# Substitutions in a minibinder against a Eubacteriales transcriptional repressor

The target is a transcriptional repressor from Eubacteriales.

Target sequence: MRKKREFGDDLRLCGLRNTKQRSAILEILGQSDQPLAAEQVFTELINKGITVNLSTVYRTLDILSAKNLATKLNITGENRTLFEYNEEVHRHYLICLGCKEIITINNCPLKGYEKSLAKETNYAIAGHKLDVYGYCPKCNQNREGQEEDE

Starting binder sequence: SQEEIDRADREFFRKFEELYQRYVAGEPLDEEIVRLKEELLEILRGTRYYNWGKRALENLIRMMQQ

In silico complex, binder last:
Amino acid sequence: MRKKREFGDDLRLCGLRNTKQRSAILEILGQSDQPLAAEQVFTELINKGITVNLSTVYRTLDILSAKNLATKLNITGENRTLFEYNEEVHRHYLICLGCKEIITINNCPLKGYEKSLAKETNYAIAGHKLDVYGYCPKCNQNREGQEEDE
Amino acid sequence: SQEEIDRADREFFRKFEELYQRYVAGEPLDEEIVRLKEELLEILRGTRYYNWGKRALENLIRMMQQ
């Protein structure tokens, strides 16, 4: 369970006025353990009793992304842009190419590798991108049944 | 197919937003809502968004009945 957070402070630090819509959108992203489409954020706002239209949600997510309060994600096989809260501890995702299910990878597998790479190259490592794609057990079982070459 | 899933997803949210705008306008659409609920959920059936869409529609219907 995440700590309760003052999203208004994040908005002010980025030069944005703290509005109910902006704060609520950040809260929705921050409480989610998966990246969300604008449509999913829209439905959560309605659940919170906040009057909004979808175009406003899109514009707000774009503003928050431009201010680095949210991160845009484009996942292979998904046509919609997904959004996540821009946390100090970043997340990686495992995506099934068959059913599009997303699993959050809790530990960054590159931390040790980046440390070694920095030592070898004398680079100051600024970041990485890592998502993993494959087939969940169900989808892989269907694939192996159809593509067996023995 | 992914193209069919994408089309279904876009159609659902377009129709959902239309229903939400009727709520915002103060329309109490109990009988029509029941018919529309089944239609809208069928659009999402078999997709990863089904449970999300069902929860969203049920909450909107609850809000409209108050």
């Amino acid at each position: 369970m995440r700590k309760k957070r003052e999203f208004g402070d994040d908005l002010r630090l980025c030069g944005l006025r703290n509005t109910k819509q902006r704060s609520a959108i950040l809260e929705i992203l921050g409480q989610s353990d998966q990246p969300l489409a604008a449509e999913q954020v829209f439905t959560e706002l309605i659940n919170k009793g906040i009057t909004v239209n979808l175009s406003t949600v899109y514009r707000t997510l774009d503003i928050l992304s431009a201010k680095n309060l949210a991160t845009k994600l484009n996942i292979t096989g998904e046509n919609r842009t997904l959004f996540e809260y821009n946390e100090e501890v970043h997340r990686h995702y495992l995506i099934c190419l068959g059913c599009k299910e997303i699993i959050t990878i809790n530990n960054c597998p590159l931390k040790g590798y980046e440390k070694s790479l920095a030592k070898e190259t004398n680079y100051a490592i600024a970041g990485h991108k890592l998502d993993v794609y494959g087939y969940c057990p169900k989808c892989n079982q269907n694939r192996e049944g159809q593509e067996e070459d023995e | 197919s992914q193209e069919e899933i994408d089309r279904a997803d876009r159609e659902f949210f377009r129709k959902f937003e239309e229903l939400y705008q009727r709520y915002v306008a103060g329309e109490p659409l109990d009988e029509e809502i029941v018919r529309l609920k089944e239609e809208l959920l069928e659009i999402l059936r078999g997709t990863r968004y089904y449970n999300w869409g069902k929860r969203a529609l049920e909450n909107l219907i609850r809000m409209m009945q108050q």

All structures here are predicted, and every binding outcome is inferred from them rather than measured.

## The two helical faces and the loop

In trial 1, p.Tyr20Asn with p.Arg55Asp in the binder is expected to lower affinity for the target. In the starting design, Tyr20 on helix 1 rests against target Phe42 and Ile46, while Arg55 on helix 3 forms a salt bridge with target Glu44. The variant cannot be placed reliably. Lost hydrophobic cover and an acid facing an acid are both plausible causes, and the starting design remains the current lead.

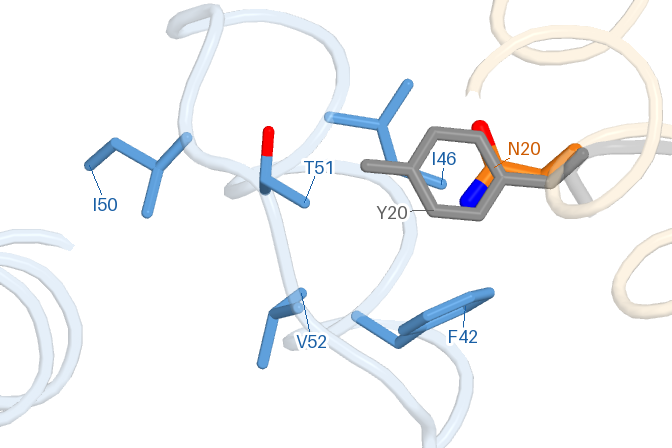
Binder p.Tyr20Asn is overlaid on the earlier pose, with the old side chain gray, the new one orange and target residues, including Phe42 and Ile46, blue. Dashes in these pictures mark polar contacts in a single prediction; a bond that most other predictions lack is treated as absent in the text.

In trial 2, the interaction made by the p.Phe16Lys and p.Trp52Gln variant is predicted to lose strength against the current lead. Phe16 on helix 1 originally contacts target Phe42, Thr43 and Ile46, and Trp52 on helix 3 lies against target Gln40 and Thr43. With polar chains replacing both rings, no dependable complex emerges, suggesting that at least one ring supplies important packing.

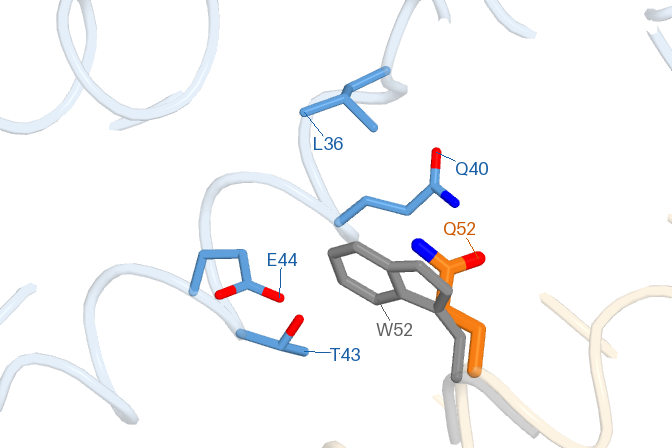
Binder p.Trp52Gln is overlaid on the earlier pose beside target Gln40 and Thr43.

Trial 3 compares p.Arg48Leu with the current lead, and the predicted advantage in binding goes to the lead. Arg48, in the binder's loop, lies along target Lys100 and hydrogen-bonds to its backbone. A leucine side chain cannot donate that bond, which may explain why the variant's placement is uncertain.

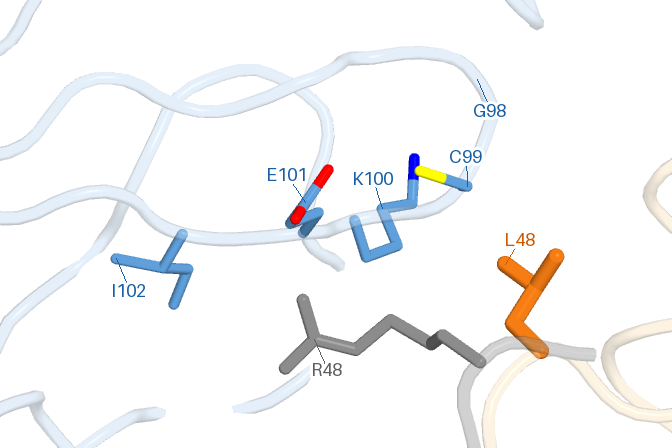
Binder p.Arg48Leu is shown with target residues Gly98 to Ile102.

The p.Glu17Asp mutant of trial 4 should, by prediction, bind the target less avidly than the current lead. Glu17 on helix 1 hydrogen-bonds to the backbone of target Leu54, whereas the mutant has no well-defined binding mode. Aspartate keeps the charge but is one methylene shorter, so the contact may be sensitive to geometry in this particular background.

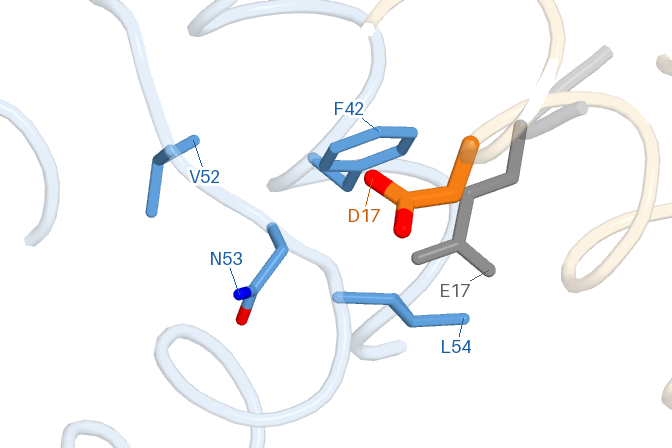
Binder p.Glu17Asp is shown with target Phe42, Asn53 and Leu54.

In trial 5, the p.Arg55Gln and p.Asn59His variant is expected to show binding on par with the current lead. On helix 3, Gln55 gives up the salt bridge to target Glu44, and His59 still touches target Asn47 but loses the hydrogen bond to it. Elsewhere, among other shifts, binder Tyr20 gains a hydrogen bond to target Thr51. The lost polar contacts appear dispensable or compensated, and neither substitution is carried forward.

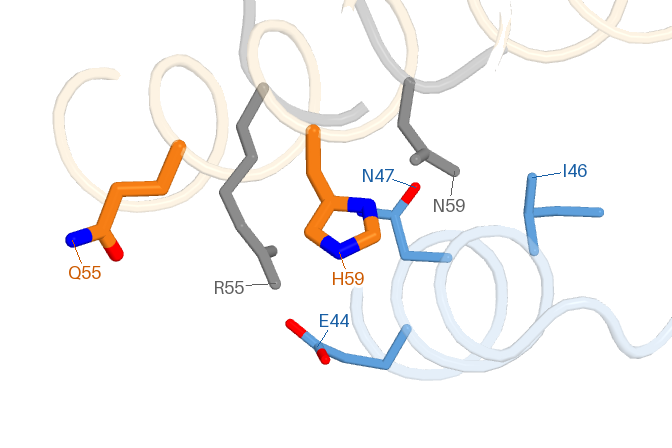
Binder p.Arg55Gln and p.Asn59His are shown with target Glu44, Ile46 and Asn47.

## Around target Glu39 and Arg80

In trial 6, p.Asp9Tyr with p.Thr47Asp in the binder is expected to raise affinity for the target greatly. Asp9 on helix 1 forms a salt bridge with target Arg80; Tyr9 instead lies against Arg80 and Glu39 and hydrogen-bonds to the latter. Binder Asp6 takes over the bridge to Arg80, although binder Phe16 loses contact with target Phe42 and binder Glu17 loses its backbone bond.

Loop position 47 has no persistent target contact before or after. Tyrosine's combination of ring and hydroxyl is therefore the likelier explanation, but the trial does not isolate it. Both substitutions enter the current lead.

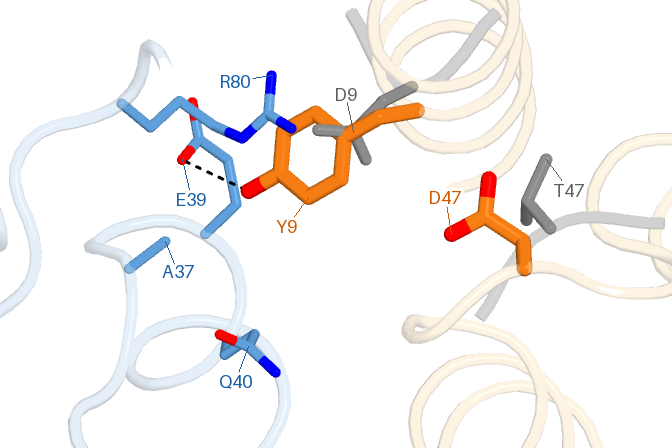
The binder's p.Asp9Tyr and p.Thr47Asp variant is shown with target Glu39, Gln40 and Arg80.

In trial 7, the modelled interaction of the p.Tyr49Phe variant loses much of its strength against the current lead. Tyr49 in the binder's loop contacts target Gln40 and Arg80 and hydrogen-bonds to Glu78 and Arg80. Removing only the hydroxyl leaves no trustworthy pose, suggesting that its polar bonds help anchor the loop.

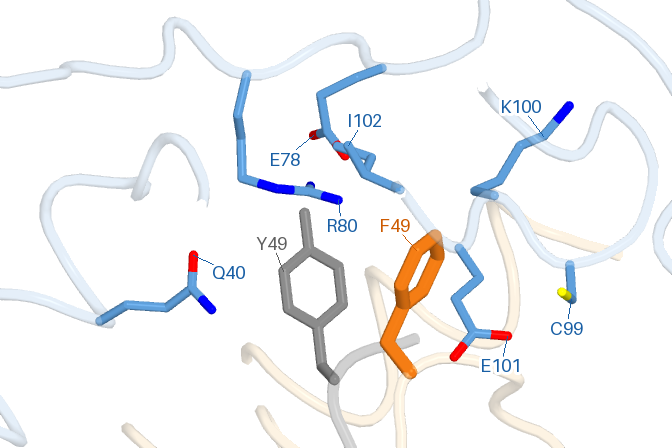
Binder p.Tyr49Phe is overlaid on the earlier pose beside target Gln40, Glu78 and Arg80.

Trial 8 sets p.Tyr49Ser with p.Ala56Ser against the current lead, and predicted binding favors the lead by a wide margin. The binder adopts a different pose, in which Ser49 touches target Cys99 instead of the tyrosine's partners. Position 56 on helix 3 trades contact with target Thr43 for hydrogen bonds to Glu44 and, through its own backbone, Asn47. A hydroxyl without the ring's reach may be insufficient at position 49, though Ser56 could also contribute.

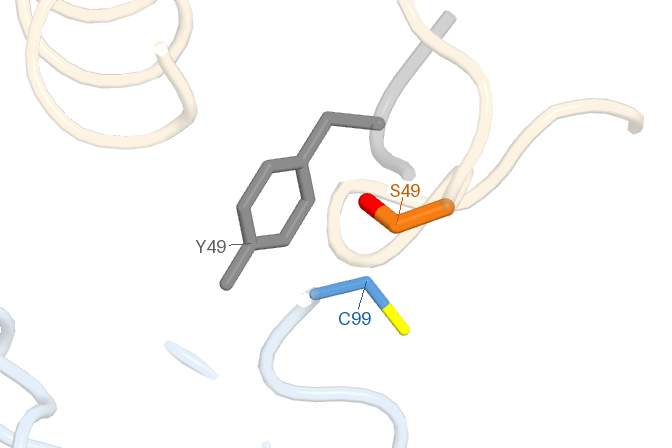
Binder p.Tyr49Ser is shown near target Cys99, with the old binder overlaid on the new pose.

The p.Arg48Pro and p.Asn59Tyr mutant of trial 9 is predicted to bind far less avidly than the current lead. In the lead, binder Arg48 pairs with target Glu78, bonds to the Lys100 backbone and touches Ile102, while binder Asn59 hydrogen-bonds to target Asn47. The mutant's position is unresolved. Proline removes the charge and may distort the loop, but the added bulk at position 59 cannot be excluded as a cause.

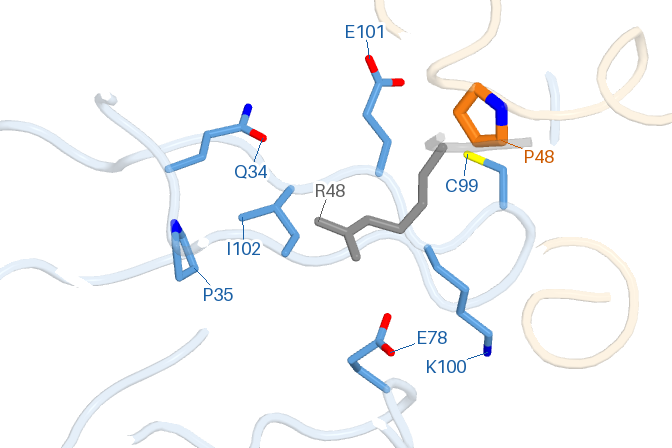
Binder p.Arg48Pro is overlaid on the earlier pose beside target Glu78, Lys100 and Ile102.

## The target helix around Gln40 and Phe42

In trial 10, the p.Glu17Asp and p.Trp52Phe variant is expected to show stronger binding than the current lead. Binder Glu17 only grazes target Phe42 and Leu54, whereas Asp17 settles against both and Asn53 and restores the bond to the Leu54 backbone. The smaller ring at binder position 52 keeps target Gln40 and exchanges Leu36 and Glu44 for Glu39 and Thr43. Binder Phe16 regains target Phe42, and binder Gln21 bonds to the backbone of target Val52.

Since p.Glu17Asp alone is unfavorable in trial 4, its effect seems to depend on Phe52 or the substitutions from trial 6, or else Phe52 outweighs it. Both new substitutions are carried forward.

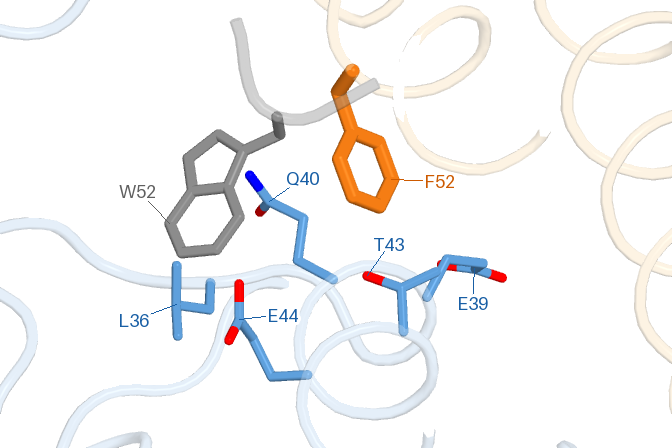
Binder p.Trp52Phe is shown with target Leu36, Glu39, Gln40, Thr43 and Glu44.

In trial 11, p.Asp17Thr with p.Tyr49Trp in the binder is expected to lower affinity sharply. The lead's Asp17 bonds to the backbone of target Leu54, and its Tyr49 rests against target Gln40 and Arg80. No credible pose remains after the change. Threonine lacks the carboxylate, and tryptophan is bulkier than tyrosine and has no hydroxyl, so either could disturb the fit.

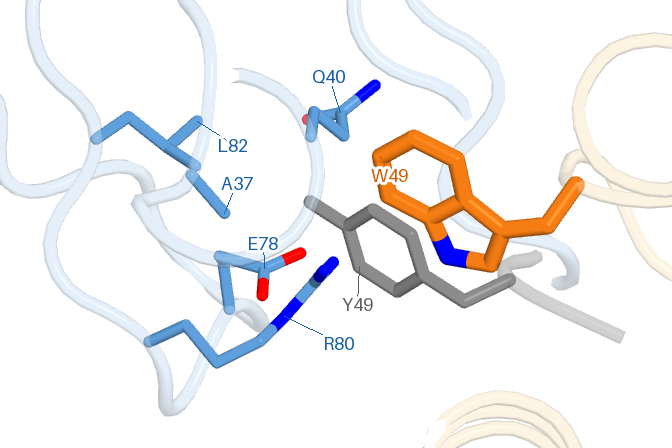
Binder p.Tyr49Trp is shown with target Gln40, Glu78 and Arg80.

In trial 12, the computed interaction of the p.Phe13Trp variant gains strength over the current lead. Phe13 on helix 1 contacts only target Glu39, while Trp13 extends across Glu39, Phe42 and Thr43. Binder Phe16, Phe52 and Ala56 lose their contacts with Thr43, but the larger indole apparently covers this helical surface well enough to outweigh that. The substitution joins the current lead.

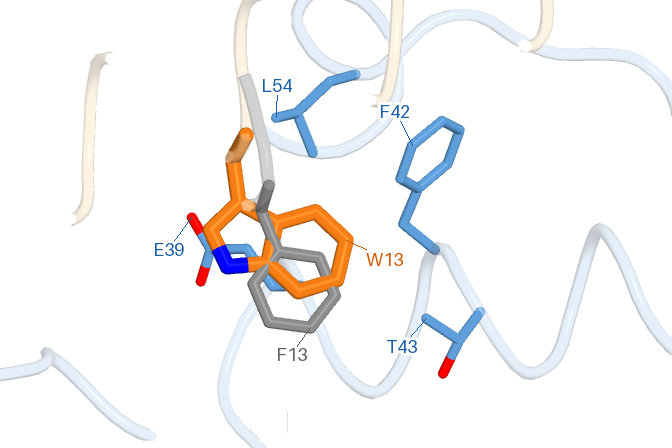
Binder p.Phe13Trp is shown with target Glu39, Phe42 and Thr43.

Trial 13 compares p.Trp13Ala with the current lead, and the lead holds a large predicted advantage in binding. A methyl group cannot span target Glu39, Phe42 and Thr43 as the indole does, and the variant finds no reliable placement. Together with trial 12, this suggests that position 13 rewards a broad aromatic surface.

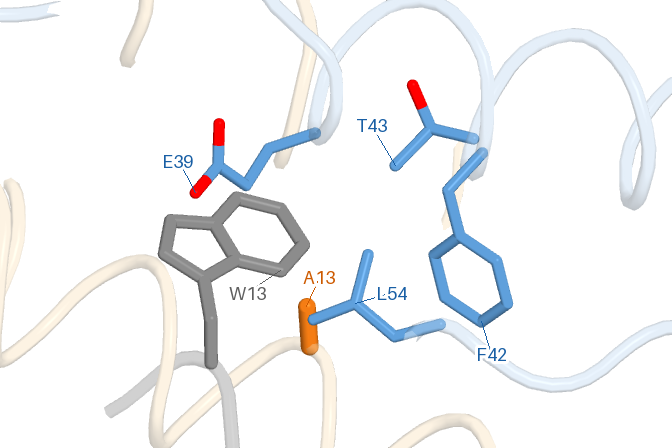
Binder p.Trp13Ala is shown with target Glu39, Phe42 and Thr43.

## Along binder helix 1 and into the loop

The p.Val24Thr mutant of trial 14 should, as modelled, bind much less avidly than the current lead. Val24 on helix 1 touches target Thr51. Threonine has nearly the same shape, with a hydroxyl replacing a methyl, yet the complex becomes uncertain. A preference for a nonpolar contact is possible, but this small contact does not explain the size of the loss.

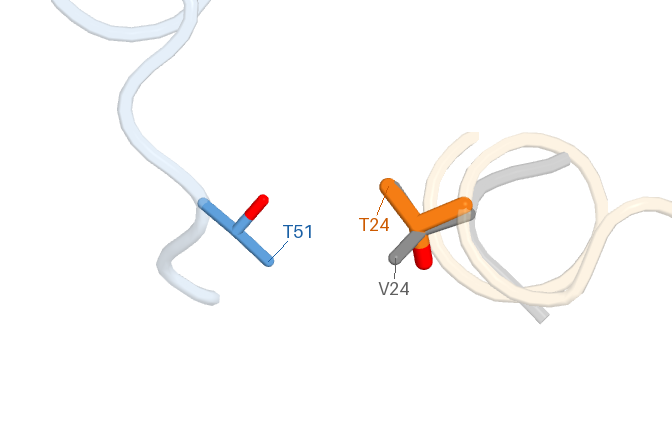
Binder p.Val24Thr is overlaid on the earlier pose beside target Thr51.

In trial 15, the p.Gln2Leu and p.Tyr9Glu variant is predicted to show far weaker binding than the current lead. Binder Gln2 only brushes target Asn79, whereas Tyr9 engages target Glu39 and Arg80. The variant sits differently, and neither new residue holds a lasting contact. Losing the ring and bringing a negative charge near Glu39 is the more plausible cause, although the substitutions are not tested separately.

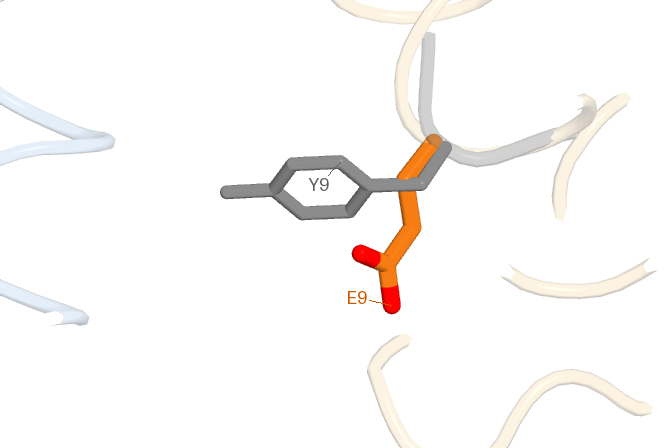
Binder p.Tyr9Glu is shown with the old binder overlaid on the new pose and no target residue near enough to draw.

In trial 16, p.Gln21Trp with p.Arg48Gln in the binder is expected to lower affinity substantially. Gln21 on helix 1 bonds to the backbone of target Val52 and touches Asn53. Binder Arg48 now hydrogen-bonds to target Asn79 and the Gly77 backbone, despite the like charge of nearby Lys100. The variant has no settled pose, perhaps because a bulky indole or a shorter, neutral amide cannot reproduce these bonds.

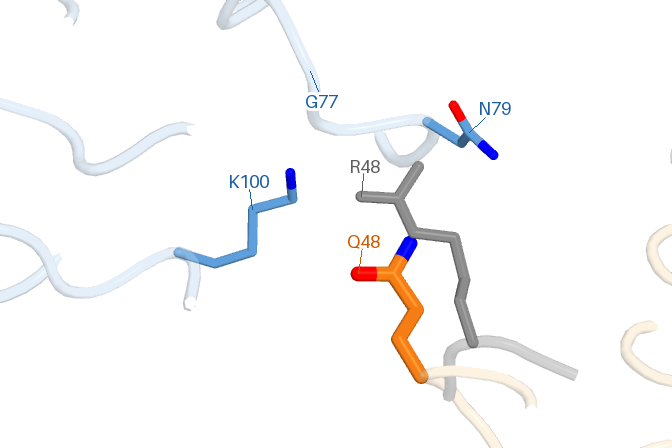
Binder p.Arg48Gln is overlaid on the earlier pose beside target Gly77, Asn79 and Lys100.

In trial 17, the interaction made by the p.Asp17Tyr and p.Arg48Gln variant is predicted to lose considerable strength against the current lead. Binder Arg48 is again removed from beside target Gly77 and Asn79, and tyrosine may crowd the site that Asp17 occupies among target Phe42, Asn53 and Leu54. No dependable complex results. The shared p.Arg48Gln could account for this trial and the previous one, so the cost of Tyr17 itself is unknown.

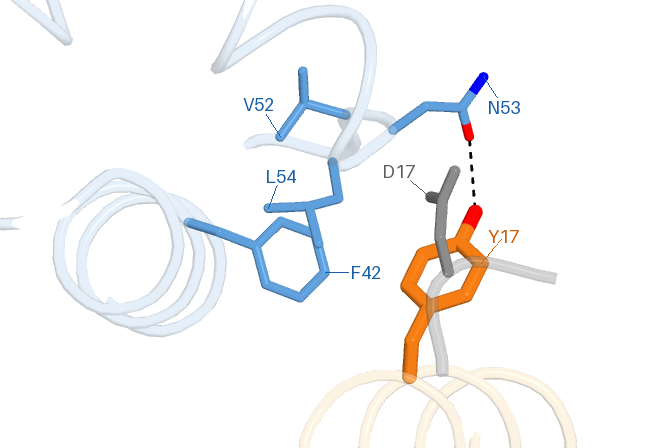
Binder p.Asp17Tyr is shown with target Phe42, Asn53 and Leu54.

Trial 18 sets p.Phe16Ser with p.Tyr20Phe against the current lead, and computed binding strongly favors the lead. Both original binder rings cover target Phe42 and Ile46, and the variant cannot be positioned with confidence. Phe20 retains a ring while Ser16 does not, making lost hydrophobic packing at position 16 the likelier, though unproven, cause.

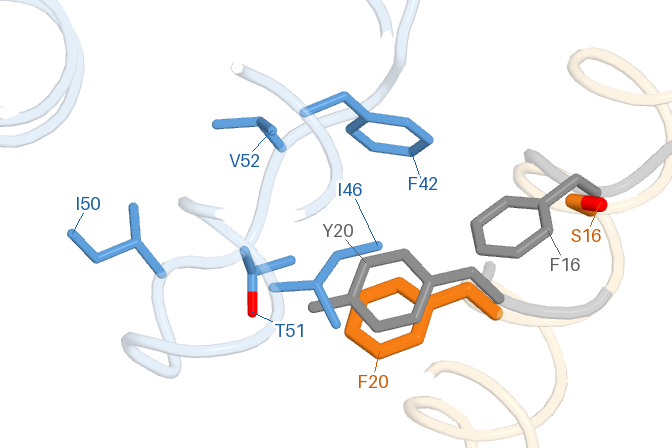
Binder p.Phe16Ser and p.Tyr20Phe are overlaid on the earlier pose beside target Phe42 and Ile46.

## The whole interface

The best design overall comes from trial 12 and carries p.Asp9Tyr, p.Phe13Trp, p.Glu17Asp, p.Thr47Asp and p.Trp52Phe. Its interface is modelled with confidence, and it is predicted to bind far better than the starting design.

Final binder sequence: SQEEIDRAYREFWRKFDELYQRYVAGEPLDEEIVRLKEELLEILRGDRYYNFGKRALENLIRMMQQ

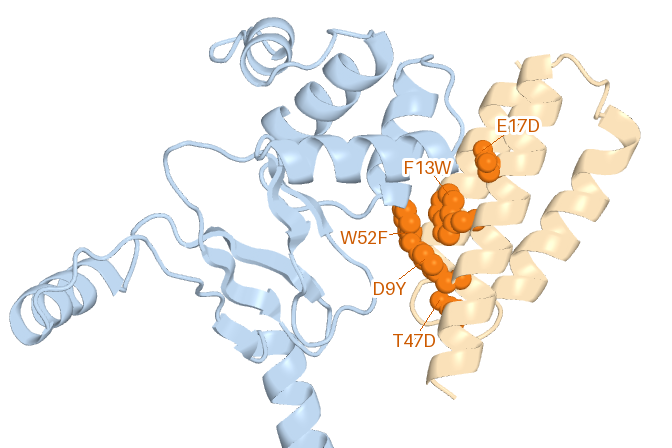
The final complex shows the target in pale blue and the binder in pale orange, with side chains that differ from the start as orange spheres.

The predictions favor a row of aromatic side chains on binder helix 1, laid along the target helix that bears Glu39, Phe42, Thr43 and Ile46. Tyr9 supplies a ring and a hydrogen bond, Trp13 a broad surface, and Phe16 and Tyr20 hydrophobic cover. From helix 3, Phe52 adds a ring against target Glu39 and Gln40, and the untested Met63 touches Ile46.

On either side, they favor specific polar groups. Binder Asp17 and Gln21 bond to the target backbone at Leu54 and Val52, with nonpolar Val24 nearby, although the choice of acid at position 17 appears to depend on context. In the binder's loop, the long hydrogen-bond donor Arg48 and the ring and hydroxyl of Tyr49 engage target residues Gly77 to Arg80. The polar contacts of binder positions 55 and 59 seem less essential.

The predictions argue against replacing the binder's central rings with small or charged side chains, removing the Tyr49 hydroxyl, giving up Arg48, or placing threonine at position 24.